A binder to this site on the Thermococcus MIP18 family-like domain-containing protein faced two kinds of chemistry at once. A helical stretch set large, flat tryptophan rings among positively charged arginine and lysine side chains, while a neighbouring loop mixed tyrosines with glutamates. The problem was to cover the nonpolar surface without burying charges that had no partner.

Target sequence: MNAEEIYDRLRRVNEPITEMDIVSLGLVERVTVDEDGVKIYLRLAEGIRHPFQNALSWPVRWRIVRDVVKALDDVPKLEILEARNLTRYYPEED

Starting nanobody (VHH) sequence: QVQLQESGGGLVQAGGSLRLSCAASGTTFSFTLDGWYRQAPGKQREWVAGIINSNRINYADFVKGRFTISRDNAKNTVFLQMNSLKPEDTAVYYCNRMSLSSRADYEPWGKGTQVTVSS

Modelled complex:
Amino acid sequence: MNAEEIYDRLRRVNEPITEMDIVSLGLVERVTVDEDGVKIYLRLAEGIRHPFQNALSWPVRWRIVRDVVKALDDVPKLEILEARNLTRYYPEED
Amino acid sequence: QVQLQESGGGLVQAGGSLRLSCAASGTTFSFTLDGWYRQAPGKQREWVAGIINSNRINYADFVKGRFTISRDNAKNTVFLQMNSLKPEDTAVYYCNRMSLSSRADYEPWGKGTQVTVSS
């Protein structure tokens, strides 16, 4: 699966308050795909900026994480991180 | 199937303390977000505190420093220690568990426990 196919999957994931997809909202910083797996870098801590500053509450951030995991449930080596500080959302801590 | 039962609410004077419990049955702890929410009459339900497994904890800004969430995995129970209570904390308190695993899609809610803080 290439990065464009991953982005197509991510466009199915909505932010639950606005009901807009997380790609259009600028919540996906980048995606990397290589032999070590797929990494999704999210901007959940900074939240939605425009047209209003919209902080994402902590349970909303984790609902987005869950929905990303479900949208990519066929990806064998999936990692989801906060882009700014590389805190890992998924997989769960060892 | 999956059930949550809150307890520990009641009437307390301002400045007092209460400890809420949320006992879960029908699920085992795996990758879940357990949370406390509250709803006062005429208001929207609002998030209070959350814990993922036992190692990631966060609070709403309005309760930071006064409340402590914790989890006892052996009892499958989540707690909310509420200190320095204010009349504004008067609400029905609910617990919720959200699976973060791709294999399970469940978000059971408890029935709630009333917390009333008199001035």

All structures and outcomes here came from computation, and none from measurement. Residues were numbered sequentially along each chain, without an antibody scheme.

In the starting model, binder Leu33, Trp47, Ile52, Arg56 and Asn58 gathered around target Trp58. Binder Met98 and Leu100, in CDR3, helped cover target Trp62, and binder Glu107 formed salt bridges with target Arg63 and Arg66. Each mutant was made from the baseline, the best design up to that point, and compared with it.

The first mutant was p.Leu33Val + p.Ser54Gly. Leu33, in CDR1, had rested on target Trp58, Pro59 and Trp62, while Ser54, in CDR2, had no lasting contact. Relative to the baseline, the pair made a far poorer predicted binder and was dropped. No reliable binding geometry emerged. Glycine may have loosened CDR2, but its effect could not be separated from that of valine.

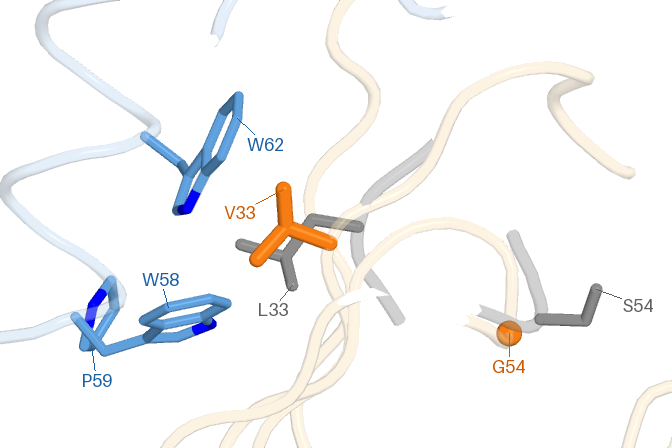
The p.Leu33Val + p.Ser54Gly substitutions, with old side chains in gray, new ones in orange, and target Trp58, Pro59 and Trp62 in blue. Throughout, dashed lines are the polar contacts of just the one model drawn; a bond that most other predictions lack is treated as absent in the text.

In p.Ile52Thr + p.Asn58Pro, both original CDR2 residues had touched target Trp58, and Ile52 also met target Trp62. With these installed, the nanobody was expected to be a much inferior binder. Pro58 stayed on target Trp58, but Thr52 only grazed target Glu92. Binder Arg56 and Leu100 lost target Trp62, and binder Phe31 gained helix contacts. Proline, which restricts the backbone, may have prompted this rearrangement.

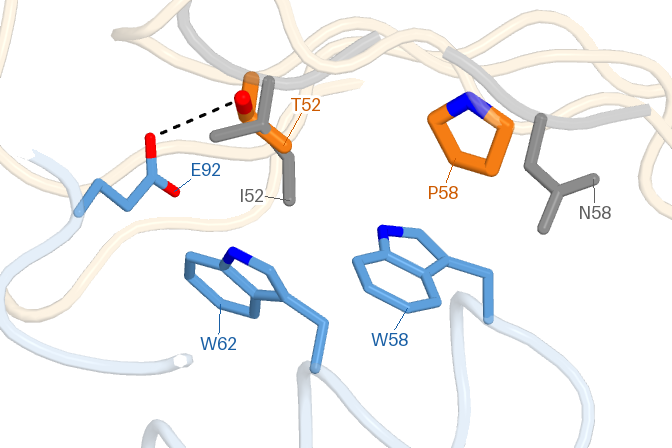
The p.Ile52Thr + p.Asn58Pro substitutions with target Trp58, Trp62 and Glu92.

The mutant p.Leu33Val + p.Ile52Thr + p.Ser99Asp shortened two residues lying on the target tryptophans and added a charge where CDR3 had brushed target Arg66. In the model, it appeared no better or worse at binding, so the baseline stood. Val33 and Thr52 both met the tryptophans, and target Glu92 gained hydrogen bonds from Thr52 and the backbone of binder Asn53 and Ser54. Lost packing, including binder Arg56 on target Trp62, perhaps offset these gains.

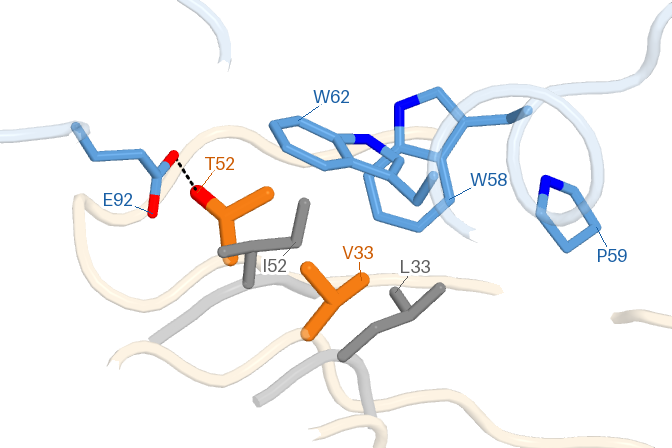
The p.Leu33Val + p.Ile52Thr substitutions with target Trp58, Pro59, Trp62 and Glu92.

In p.Leu33Val + p.Leu100Ile, the same CDR1 substitution accompanied a change to the CDR3 leucine that had touched target Trp62. This mutant was predicted to bind more tightly and became the baseline. Val33 kept both tryptophans, while Ile100 reached target Arg66 and Tyr90 as well as Trp62. Binder Phe31 gained target Trp62, and the backbone of binder Ala104 hydrogen-bonded to target Lys70. Isoleucine's branching plausibly fitted better between helix and loop, although it was not tested alone.

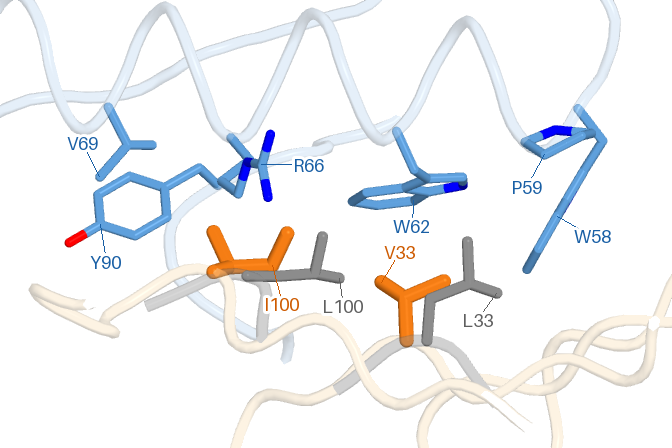
The p.Leu33Val + p.Leu100Ile substitutions with target Trp58, Trp62, Arg66 and Tyr90.

Next came p.Phe31Met + p.Asn53Met + p.Ile100Tyr. Phe31 had lain against target Trp62, Tyr90 and Glu92, Asn53 had hydrogen-bonded to that glutamate, and Ile100 had bridged helix and loop. Against the new baseline, these made a far poorer predicted binder, with no dependable placement. Losing an aromatic ring, losing a hydrogen bond and crowding position 100 were all possible causes.

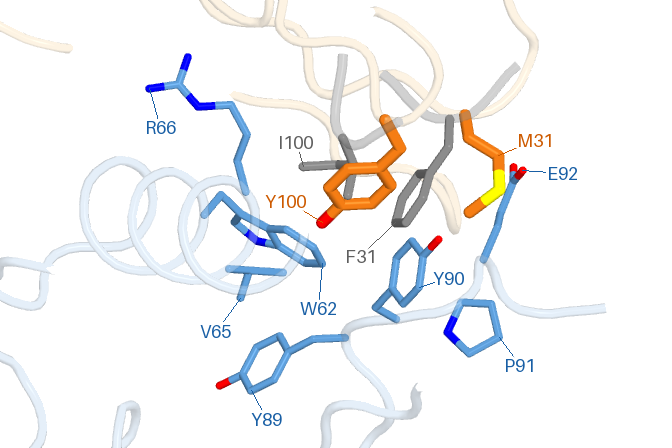
The p.Phe31Met + p.Ile100Tyr substitutions, laid onto the earlier pose, with target Trp62, Arg66, Tyr90 and Glu92.

In p.Ile51Leu + p.Ser101Arg + p.Asp105Asn, Ile51 had grazed target Trp58, Asp105 had grazed target Lys70, and Ser101 had no regular partner. With all three installed, the nanobody was predicted to be far inferior, and its position was uncertain. The old contacts did not explain this, though a more positive CDR3 might have been repelled by the basic helix.

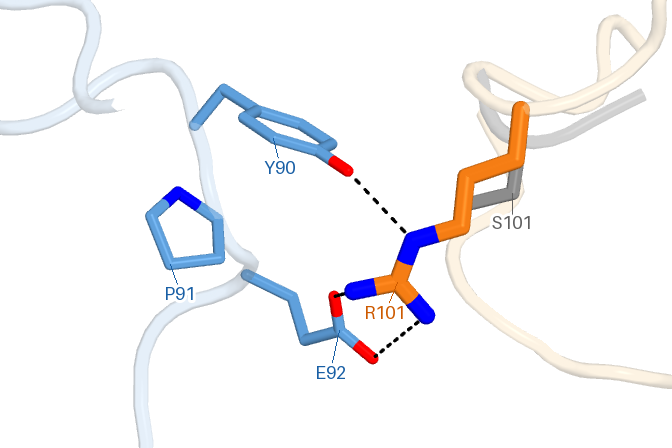
The p.Ser101Arg substitution with target Tyr90, Pro91 and Glu92.

The mutant p.Gly50Trp + p.Met98Trp + p.Ser102Tyr introduced three aromatic rings. Met98 had lain across target Trp62, Arg63 and Arg66, while Gly50 and Ser102 had skimmed target Trp58 and Lys70, respectively. In the model, it appeared much worse at binding and gave no convincing complex. The rings probably needed more room than the interface offered.

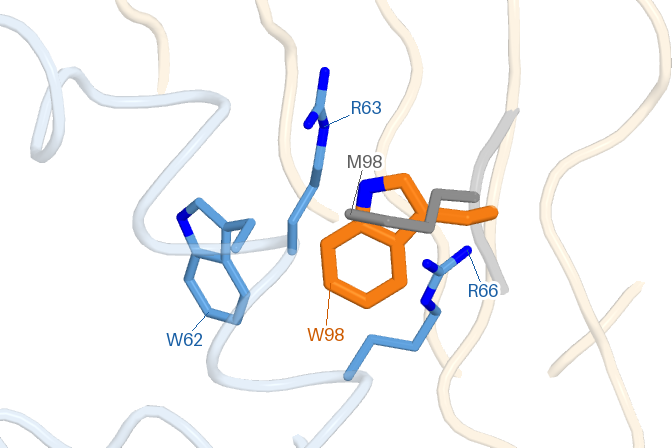
The p.Met98Trp substitution, laid onto the earlier pose, with target Trp62, Arg63 and Arg66.

The pair p.Gly50Leu + p.Ile100Pro replaced the glycine beside target Trp58 and the isoleucine on target Trp62, Arg66 and Tyr90. This mutant was computed to bind far less tightly than the baseline and could not be placed reliably. Leucine may have crowded the tryptophan, proline may have bent CDR3, or both.

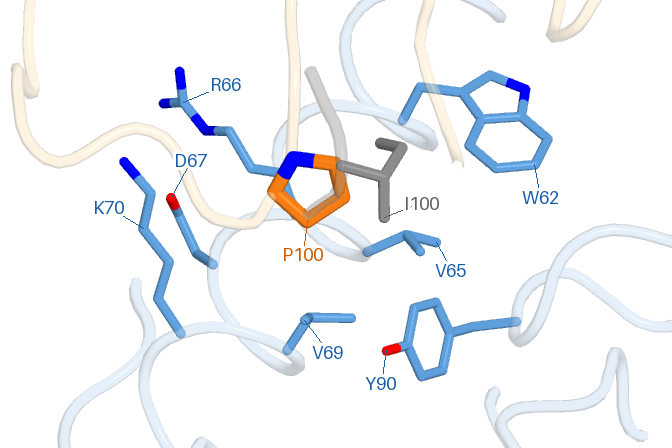
The p.Ile100Pro substitution, laid onto the earlier pose, with target Trp62, Arg66 and Tyr90.

In p.Val33Ile + p.Gly50Ser + p.Ile51Glu, Val33 had touched both target tryptophans, and the other two had lain at the edge of target Trp58. Relative to the baseline, the substitutions made a much poorer predicted binder with no trustworthy orientation. Position 51 usually faces into a nanobody's fold, where a charge would be costly, and the added atoms at 33 and 50 may also have hurt.

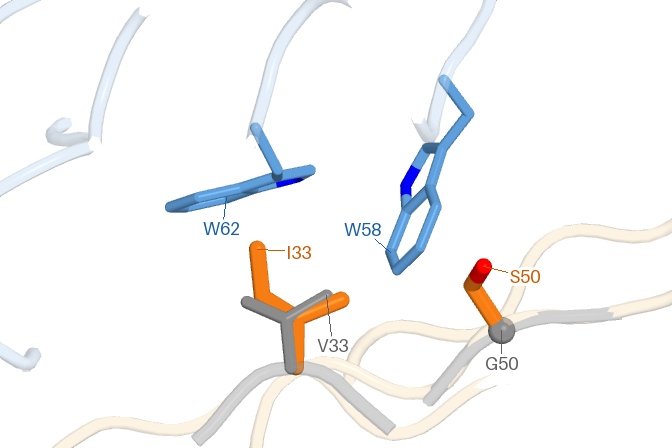
The p.Val33Ile + p.Gly50Ser substitutions, laid onto the earlier pose, with target Trp58 and Trp62.

The mutant p.Ile52Thr + p.Asn53Ser + p.Met98Leu altered the isoleucine on the target tryptophans, the asparagine bonded to target Glu92, and the methionine on target Trp62, Arg63 and Arg66. With these installed, the nanobody was expected to be a superior binder, and it became the baseline. All three positions kept their partners. Binder Ser54 added packing and a backbone hydrogen bond to target Glu92, and the backbone of binder Ser102 bonded to target Lys70. Smaller CDR2 side chains may have let the backbone approach the glutamate, but the gain belonged to the set.

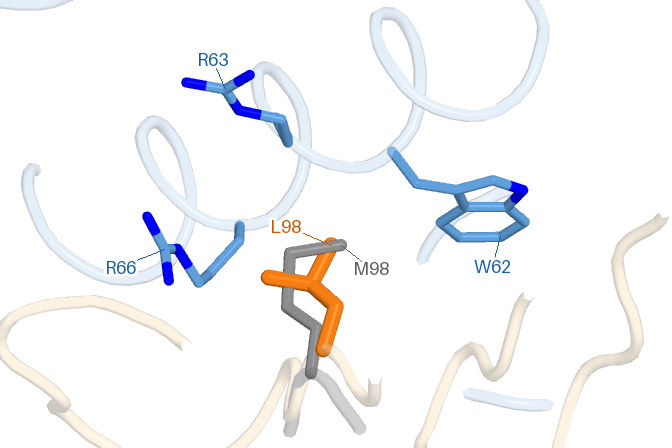
The p.Met98Leu substitution with target Trp62, Arg63 and Arg66.

In p.Phe31Tyr + p.Ser53Leu + p.Ser54Ala, all three original residues had met target Glu92, and Phe31 also touched target Trp62 and Tyr90. In the model, the mutant appeared far worse at binding. Leu53 lost the hydrogen bond, and neither Tyr31 nor binder Arg56 covered target Trp62. Target Glu92 gained a salt bridge from Arg56 and a hydrogen bond from binder Thr52, which apparently did not make up for those losses.

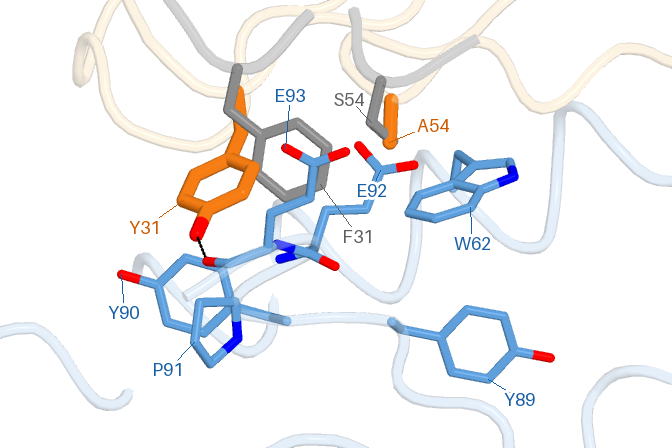
The p.Phe31Tyr + p.Ser54Ala substitutions with target Trp62, Tyr90, Glu92 and Glu93.

The CDR3 pair p.Leu98Phe + p.Arg103Trp replaced the leucine on target Trp62, Arg63 and Arg66 and an arginine that had brushed target Lys70. This mutant was predicted to bind less tightly than the baseline. Trp103 lay against target Lys70 and Asp73, but Phe98 lost target Arg66, and binder Ser102 lost its bond to Lys70. The rings may have nudged CDR3 out of its close fit.

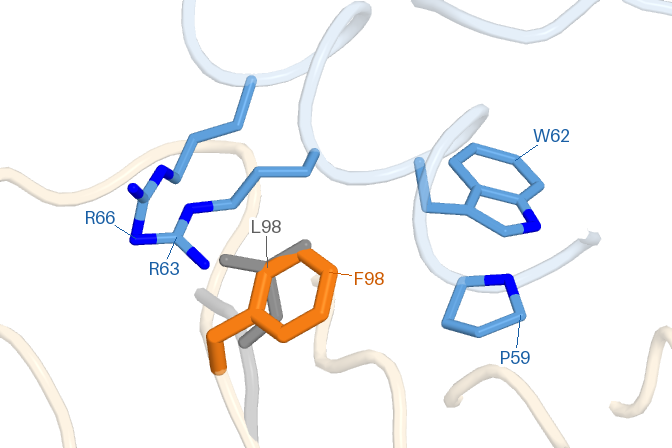
The p.Leu98Phe substitution with target Pro59, Trp62, Arg63 and Arg66.

The mutant p.Leu98Met + p.Ile100Val returned methionine to that same helix contact and shortened Ile100, which had been touching target Arg66 and Tyr90. Relative to the baseline, it was a poorer predicted binder. Met98 kept leucine's partners, whereas Val100 met only target Val69. Valine was probably too short to link helix and loop, though methionine may have contributed.

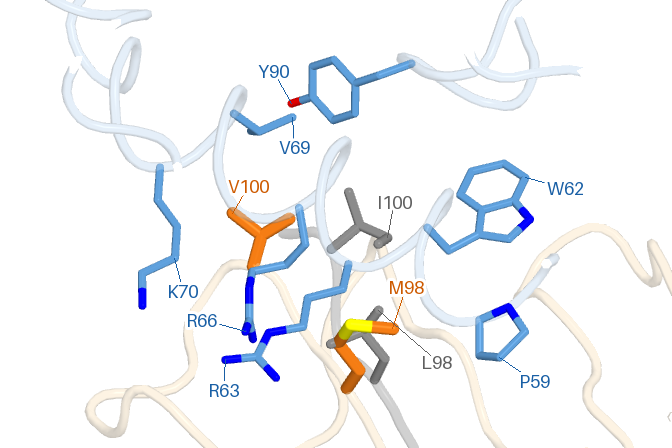
The p.Leu98Met + p.Ile100Val substitutions with target Trp62, Arg66, Val69 and Tyr90.

In p.Asn58Leu + p.Leu98Gln, a polar residue on target Trp58 became nonpolar, and the leucine on target Trp62, Arg63 and Arg66 became polar. With both installed, the nanobody was expected to be far inferior, and no credible complex was found. Glutamine may have been costly to bury against a tryptophan and the carbon stems of arginines, although the change at 58 could equally have mattered.

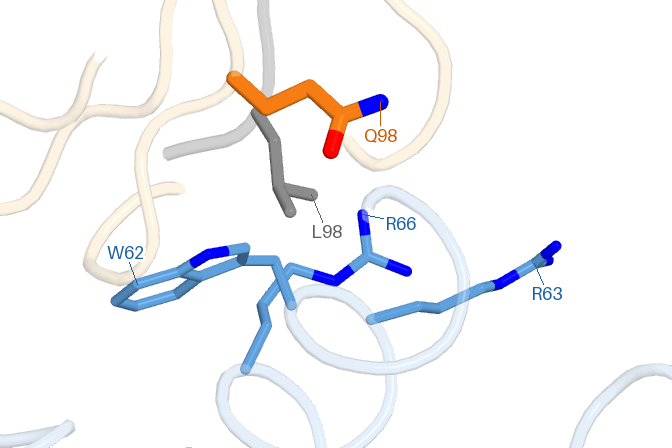
The p.Leu98Gln substitution with target Trp62, Arg63 and Arg66.

Next was p.Ile51Val + p.Arg56Tyr + p.Arg103Glu. Arg56 had lain on target Trp62 and hydrogen-bonded to the backbone of target Arg88, while Ile51 and Arg103 had only skimmed target Trp58 and Lys70, respectively. In the model, the mutant appeared much worse at binding, with no well-defined placement. Tyrosine plausibly could not match arginine's combination of reach, packing and hydrogen bonding, but it was not tested alone.

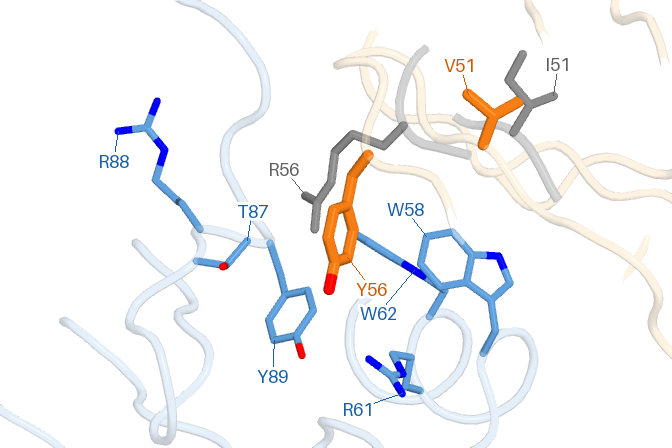
The p.Ile51Val + p.Arg56Tyr substitutions with target Trp58, Trp62 and Arg88.

In p.Ser53Thr + p.Ile100Val + p.Ser102Gly, the serines had bonded to target Glu92 and Lys70, and Ile100 had met target Arg66 and Tyr90. This mutant was computed to bind far less tightly than the baseline. The nanobody shifted, none of the new residues held a contact, and binder Arg56 left target Trp62. Weakening several anchors together may have allowed the move.

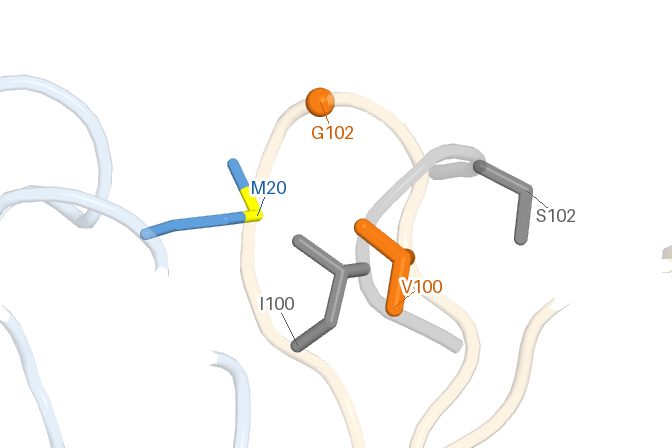
The p.Ile100Val + p.Ser102Gly substitutions, with the old binder laid onto the new pose and target Met20 drawn.

The mutant p.Phe31Leu + p.Ser54Asn + p.Ala104Tyr changed the ring on target Trp62, Tyr90 and Glu92, a serine bonded to that glutamate, and an alanine grazing target Arg66 and Lys70. Relative to the baseline, these made a far poorer predicted binder. Without a reliable structure the cause stayed open, with the lost ring and the added bulk both candidates.

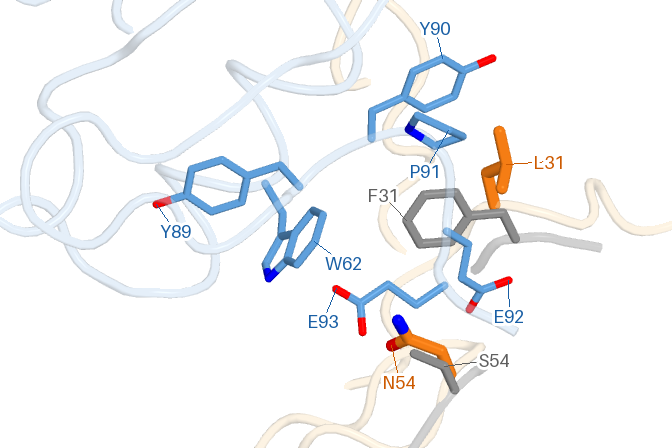
The p.Phe31Leu + p.Ser54Asn substitutions, laid onto the earlier pose, with target Trp62, Tyr90 and Glu92.

The pair p.Gly50Ala + p.Leu98Val added a carbon beside target Trp58 and removed one from the residue on target Trp62, Arg63 and Arg66. With both installed, the nanobody was predicted to be much inferior and had no dependable orientation. Even a methyl group may have been too much at 50, or valine too short at 98.

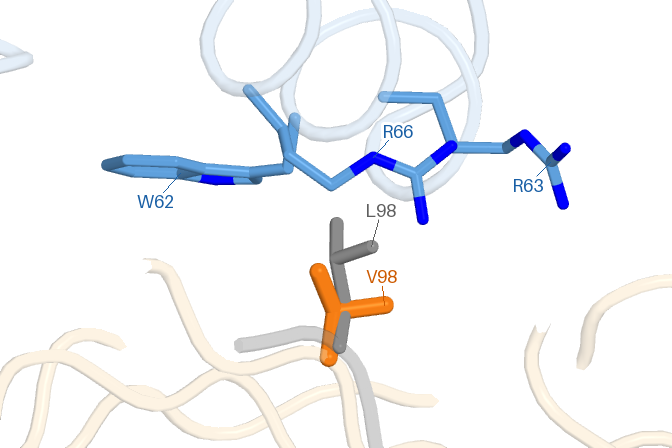
The p.Leu98Val substitution with target Trp62, Arg63 and Arg66.

In p.Ser53Gly + p.Glu107Phe, Ser53 had bonded to target Glu92, and Glu107 by then only brushed target Arg66. In the model, the mutant appeared far worse at binding. Gly53 still bonded to Glu92 through its backbone, joined by binder Thr52, but Phe107 found no partner. Binder Arg56 lost target Trp62, and binder Ser102 lost its bond to target Lys70. A looser CDR2 or weaker attraction to the basic helix could have been responsible.

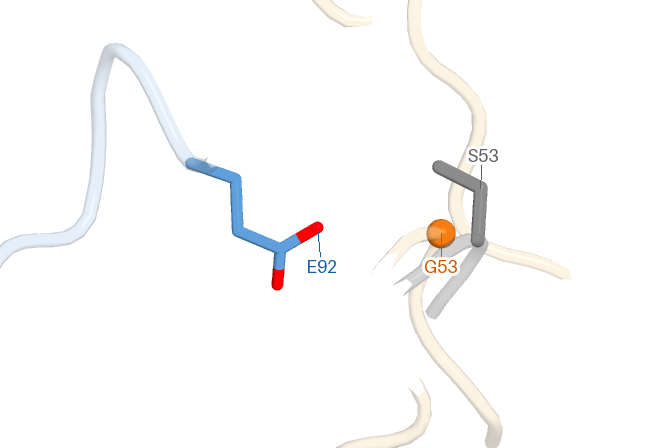
The p.Ser53Gly substitution with target Glu92.

The best design overall was therefore p.Leu33Val + p.Ile52Thr + p.Asn53Ser + p.Met98Leu + p.Leu100Ile. It was predicted to bind far better than the starting nanobody, and its interface was modelled with confidence.

Final sequence: QVQLQESGGGLVQAGGSLRLSCAASGTTFSFTVDGWYRQAPGKQREWVAGITSSNRINYADFVKGRFTISRDNAKNTVFLQMNSLKPEDTAVYYCNRLSISSRADYEPWGKGTQVTVSS

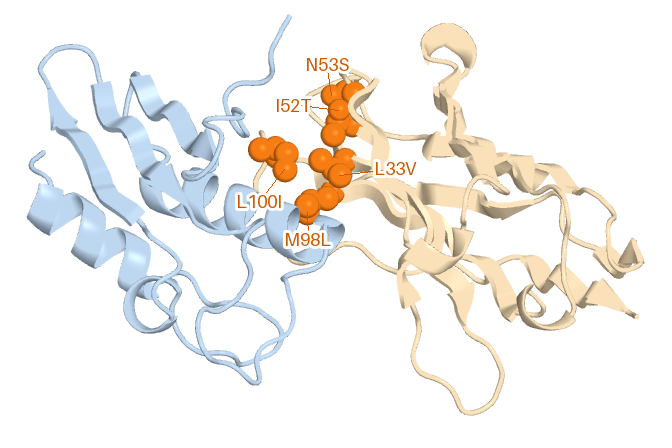
The whole final complex, with the target pale blue, the binder pale orange and side chains that differ from the start as orange spheres.

The predictions favored a close, compact cover for the target's tryptophans. Binder Val33 and Thr52 touched both, binder Trp47 and Asn58 flanked target Trp58, and an aromatic Phe31 and a long, hydrogen-bonding Arg56 covered target Trp62. In CDR3, medium-sized aliphatic side chains fared best: leucine at 98 against target Trp62, Arg63 and Arg66, and isoleucine at 100 reaching target Tyr90. Small polar residues secured the edges, with binder Ser53 and the Ser54 backbone bonded to target Glu92, and the binder Ser102 backbone to target Lys70.

The predictions disfavored mutants that put any side chain at binder position 50, replaced Phe31 or Ile51, introduced proline at 58 or 100, shortened 100 to valine, or made 98 aromatic, polar or shorter. Because substitutions always came in groups, these were patterns rather than isolated effects. Extra bonds to target Glu92 brought no predicted gain in any mutant where binder Arg56 came off target Trp62, so the favored designs added polar contacts while keeping that ring covered.